# Substitutions in a minibinder against N-acetylmuramoyl-L-alanine amidase

The target is a bacterial N-acetylmuramoyl-L-alanine amidase.

Target sequence: MMNHSKAVLWTVFGLLGWAFVAPTPSYAGQADVVGVEARKSSDATYRFSVTVSHADTGWDHYADAWQVIGPDGAVLGERILAHPHVNEQPFTRSLSGVGIPNGITSVTVRARDLVHGFGGQEIAIDLPEKIGDVATAP

Starting binder: PNEGLSPEEKAENIKIRNALVDKLDDAILEVIKLDKEGKISSEDAGKMIMMLLIIHGIVVYIFN

The two are predicted to dock like this:
């Protein structure tokens, strides 16, 4: 099916794009969230810019997502990190249009890697109160 | 690269890098979605993703 073809395609392009990376085993820990910026875009919608640090080594081991988590553990937003970032560490990616109900005033951001899953550093952030305001954490 | 630049110039380059690569990665995700939906061929999706990754690497080299 197309998913298997996409997996093969991603592997080939990723290897070609990262041919300069040393083949050594990763000394990587878990994917760490090291910075978060939240901007209130509308009454219940936010833009997140999240900085992740992870010793990506290639298609077998890279940070593959970060998530915005509500106080009850619900995933309110997820940014897919579609390829390795071996030479771009730390790196920042954003997600617009994250819907967060008005009763929620703080969220936690976490990152996932292919080998360890979650479990690296997470950052909690208090959401900005007014449209156009920006909050940063730590 | 950022050699010989002031701290302010380096910060501006990283900002430009992040803005550009964020959009390039958005485009990659959209191509994946279109391929999954059958709106483009997997062959065409692969070509587009390859070119986007090449541009991504160039941006990181220039502004990192």

All structures and effects on binding described here are computed, not measured.

## Met50Phe

Met50Phe, in the binder's second helix, leaves predicted affinity essentially unchanged. Neither side chain keeps a lasting contact with the target, so exchanging one hydrophobic group for another probably matters little here. The starting design remains the running best.

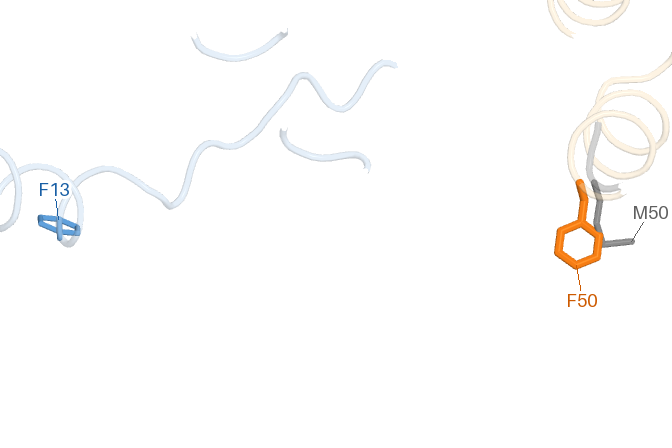
Met50Phe with target Phe13, showing the old side chain in gray, the new one in orange and the target in blue. Dashes in these pictures mark polar contacts in a single prediction; the description keeps to bonds found in a majority of the models.

## Asp22His

With Asp22His, in the first helix, predicted affinity is much higher. The aspartate forms salt bridges with target Arg47 and Arg79 and hydrogen bonds with Ser94. Histidine gives up the salt bridges but keeps the bond to the Ser94 backbone and rests against target Arg93 and Ser94.

Exposed salt bridges compete with water, so a neutral group that fits against this strand may be worth more, although contacts also shift elsewhere. This mutant becomes the running best.

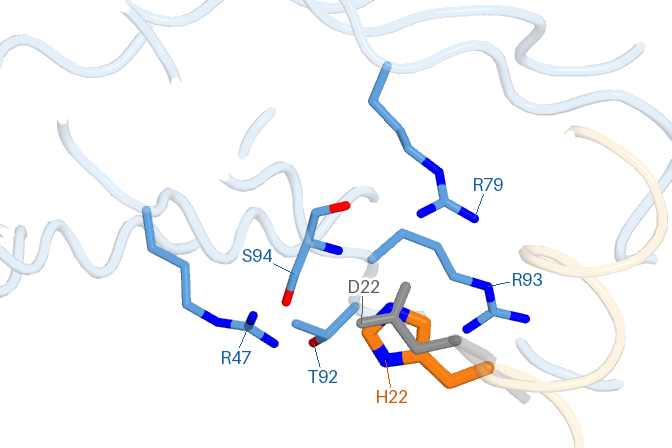
Asp22His with target Arg47, Arg79, Arg93 and Ser94.

## Asp25Glu

Asp25Glu is predicted to impair binding severely. From the first helix, the aspartate hydrogen bonds to target His83 and His85 and forms a salt bridge with Arg93. Glutamate keeps the charge, yet the mutant cannot be placed reliably on the target. Its extra methylene may push the carboxylate out of register with these partners.

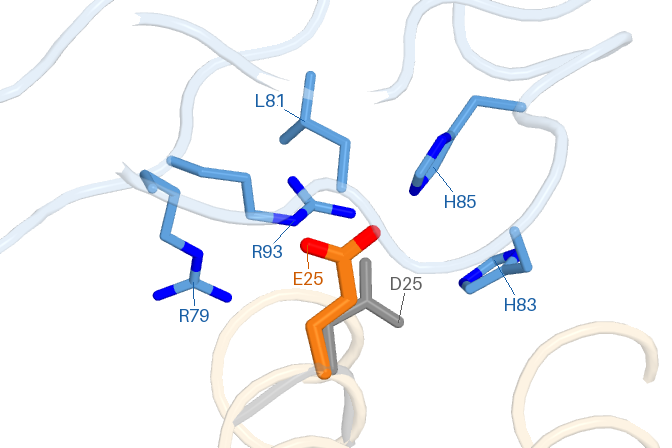
Asp25Glu, laid onto the earlier design's pose, with target His83, His85 and Arg93.

## Val21Glu

The Val21Glu mutant is a far poorer predicted binder. This first-helix valine only grazes target Glu88 and Arg93, and with glutamate the binding arrangement becomes uncertain. Since valine has little contact to lose, the likelier problem is the arrival of a longer, negative side chain near Glu88.

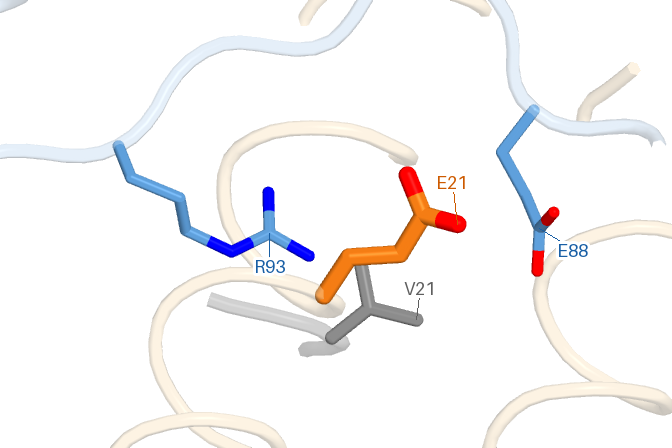
Val21Glu with target Glu88 and Arg93.

## His56Trp

His56Trp comes out far behind in the prediction. The histidine, on the second helix, lies against target His83 and hydrogen bonds to Glu88. No dependable complex emerges with tryptophan, whose larger ring system may be unable to fit this polar site while preserving that bond.

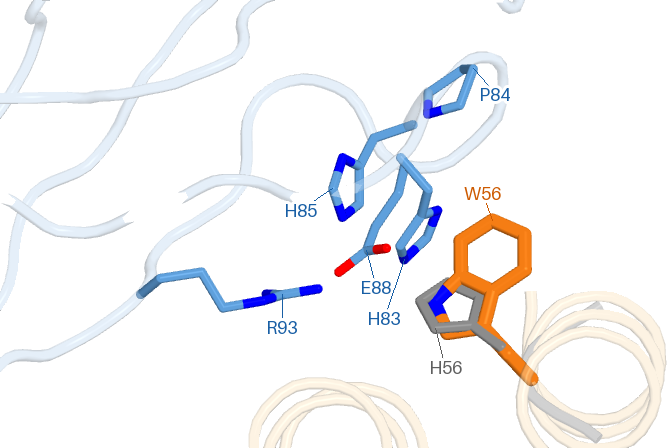
His56Trp, laid onto the earlier design's pose, with target His83, Glu88 and Arg93.

## Leu53His

Predicted affinity is much lower with Leu53His. The second-helix leucine offers a nonpolar surface to the rings of target Trp59 and His83. Histidine is flatter and more polar, and plausibly fills that space poorly, though the mutant's placement is too uncertain to show this.

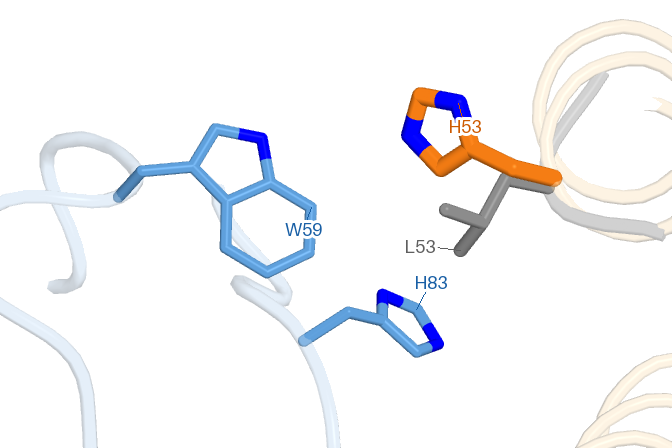
Leu53His, laid onto the earlier design's pose, with target Trp59 and His83.

## Ile28Met

Ile28Met, in the first helix, gives a poorer predicted binder. Isoleucine only brushes target Ala82 and His83, whereas methionine settles against His83. The contacts do not explain the loss, but they show that closer contact need not improve a design.

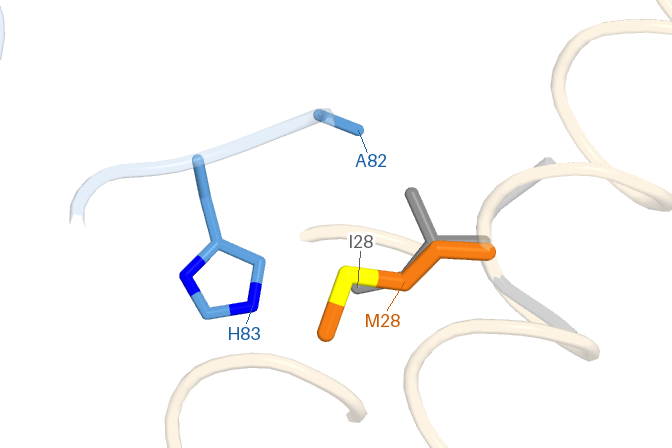
Ile28Met with target Ala82 and His83.

## Asp25Pro

The prediction puts Asp25Pro far behind, with no trustworthy binding geometry. Proline removes the carboxylate that engages target His83, His85 and Arg93, and it lacks the backbone NH needed within a helix. Either could contribute. Together with Asp25Glu, this suggests that the site needs both the chemistry and the length of aspartate.

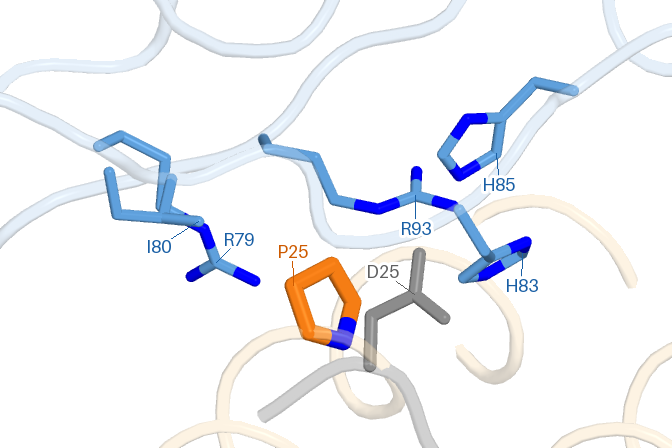
Asp25Pro, laid onto the earlier design's pose, with target His83, His85 and Arg93.

## Val21Gly

Val21Gly is predicted to improve binding greatly. Valine lightly touches target Glu88 and Arg93, and glycine only skims Arg93. The gains appear a helical turn away, where binder Arg17 now lies against target Glu88, forms a salt bridge with it and hydrogen bonds to the Pro90 backbone.

Glycine usually costs helix stability, and binder Asp25 and Leu29 lose some packing. Still, removing the side chain may let the helix settle closer to this loop, which would also fit the result of the longer glutamate. The running best now carries Gly21 and His22.

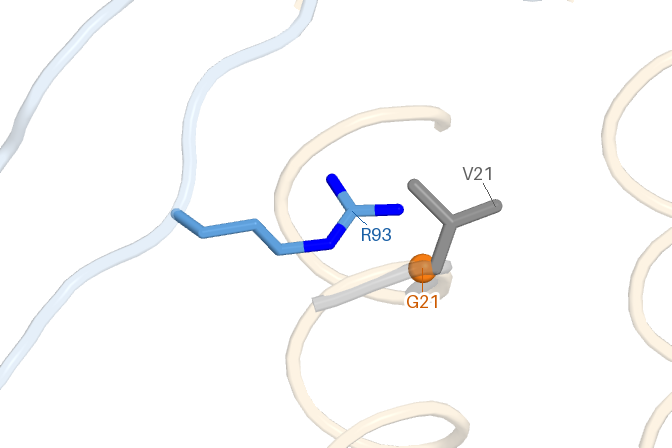
Val21Gly with target Arg93, the old binder laid onto the new pose.

## Asn64Tyr

At the binder's C-terminus, Asn64Tyr lowers predicted affinity. Asparagine hydrogen bonds to the backbone of target Asn87, a residue that tyrosine hardly contacts. Binder Arg17 also loses its hold on target Glu88 and Pro90, so the small amide may help position the binder along this loop.

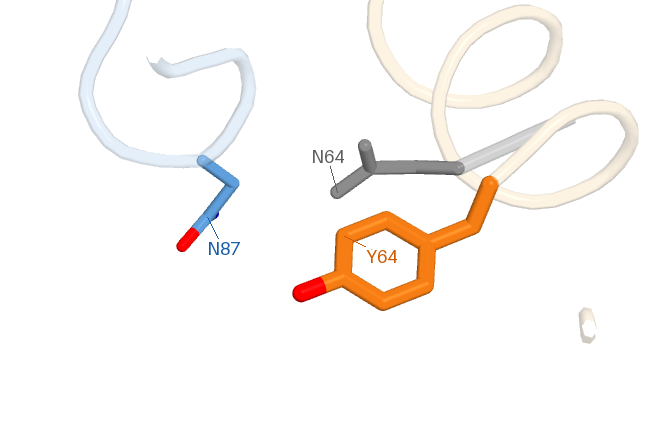
Asn64Tyr with target Asn87.

## His22Asn

The His22Asn mutant comes out ahead in the prediction. Like histidine, asparagine bonds to the backbone of target Ser94. It gives up packing against that serine, but adds a hydrogen bond to target Arg79 and leans on Arg93.

Both neutral residues tried here outperform the original aspartate, suggesting that hydrogen bonding and fit matter more than charge at this position. The running best now carries Gly21 and Asn22.

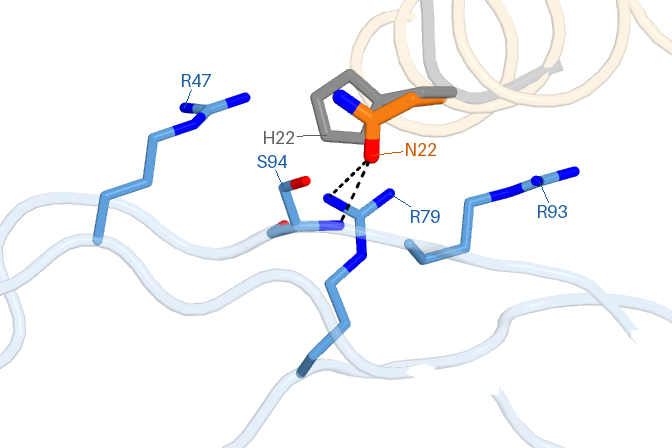
His22Asn with target Arg47, Arg79, Arg93 and Ser94.

## Asn18Ser

With Asn18Ser, in the first helix, predicted affinity is far lower. Asparagine sits against target Thr92 and hydrogen bonds to its backbone, while serine appears too short to do either. Despite some new contacts elsewhere, binder Arg17, Asp25 and Asn64 lose their bonds to target Pro90, His85 and Asn87, respectively. Asn18 may therefore help align the whole binder.

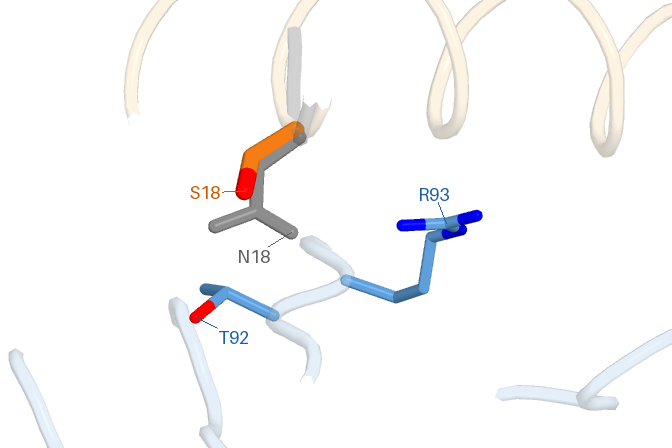
Asn18Ser with target Thr92 and Arg93, the old binder laid onto the new pose.

## Asn18Thr

Asn18Thr yields a much poorer predicted binder. Threonine preserves the packing against target Thr92 but not the backbone hydrogen bond, and the binder's bonds to target Pro90, Arg79 and His85 disappear too. The two hydroxyl side chains point to the same inference: the reach of the asparagine amide matters, and packing alone cannot replace it.

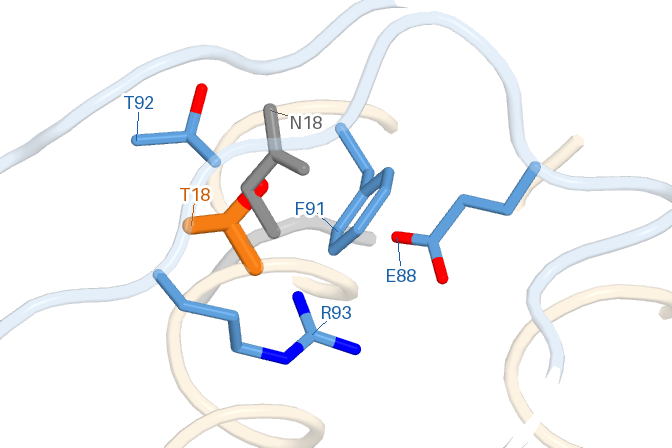
Asn18Thr with target Glu88, Phe91, Thr92 and Arg93.

## Val60Glu

Val60Glu, in the second helix, is predicted to impair binding. Both side chains rest against target Glu88, but glutamate brings a negative charge close to it, and binder His56 loses its hydrogen bond to the same residue. Repulsion between the carboxylates is a likely cause.

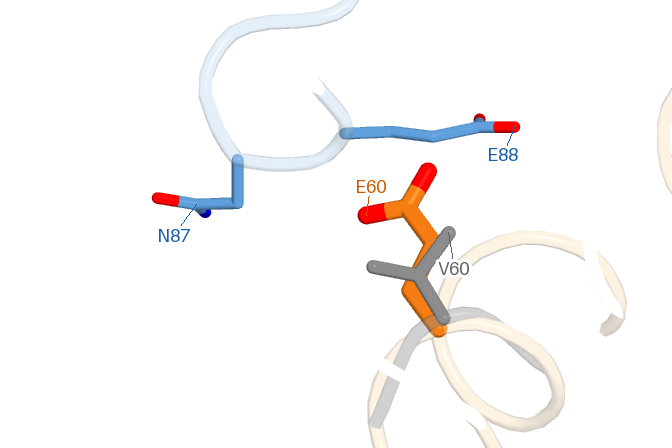
Val60Glu with target Asn87 and Glu88.

## Asn64Gln

The Asn64Gln mutant falls behind in the prediction. Glutamine retains the amide, yet it loses the bond to the backbone of target Asn87 and finds no stable partner. As with tyrosine, a longer side chain seems to miss the geometry that asparagine provides.

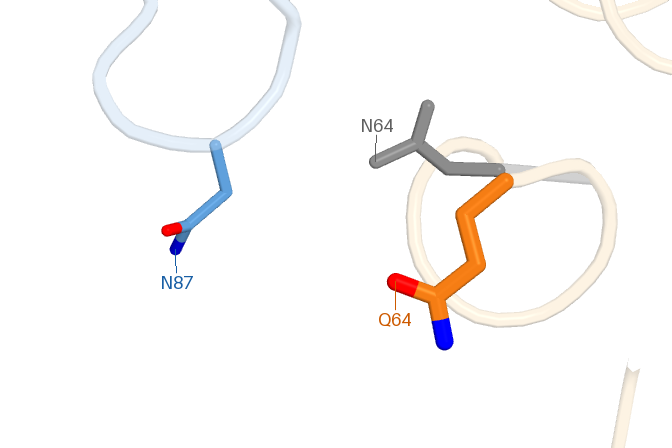
Asn64Gln with target Asn87.

## Val60Tyr

Predicted affinity is much lower for Val60Tyr. Tyrosine keeps valine's contact with target Glu88, and adds packing and a backbone hydrogen bond at Asn87. However, binder Arg17, Asp25 and His56 lose their hydrogen bonds to target Pro90, His85 and Glu88, respectively. The large ring probably gains its local contacts by displacing the surrounding interface.

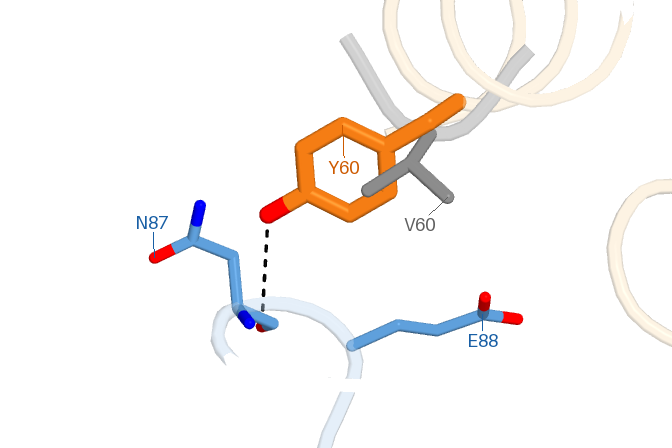
Val60Tyr with target Asn87 and Glu88.

## The final design

The best design overall carries Val21Gly and Asp22Asn, the latter reached by way of histidine. It is a far better predicted binder than the starting design, and its interface is modelled with confidence.

Final binder: PNEGLSPEEKAENIKIRNALGNKLDDAILEVIKLDKEGKISSEDAGKMIMMLLIIHGIVVYIFN

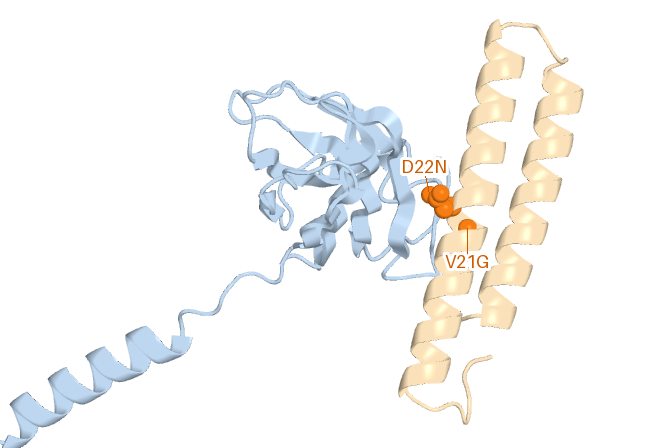
The whole final complex, with the target in pale blue, the binder in pale orange and the side chains that differ from the start as orange spheres.

## What this target wants from a binder

On the first helix, the predictions favor short polar side chains of just the right reach. Binder Asn18 bonds to the backbone of target Thr92, and binder Asp25 engages target His83, His85 and Arg93. Position 22 does best with a neutral amide linking target Arg79 and the Ser94 backbone. Glycine is favored at position 21, apparently allowing binder Arg17 to reach target Glu88 and Pro90. Binder Asp26 pairs with target Arg79, and binder Leu29 covers target Ile80 and Ala82, though positions 17, 26 and 29 remain untested.

On the second helix and its tail, the predictions favor nonpolar Leu53 against target His83, His56 bonding to target Glu88 and Arg93, compact Val60 beside target Glu88, and Asn64 at the backbone of target Asn87.

They disfavor acidic side chains near target Glu88, large aromatic rings at binder positions 56, 60 and 64, histidine at 53, methionine at 28, proline at 25, and changes in side-chain length at 18, 25 and 64. A new contact appears to be of little use when it costs the hydrogen bonds around it.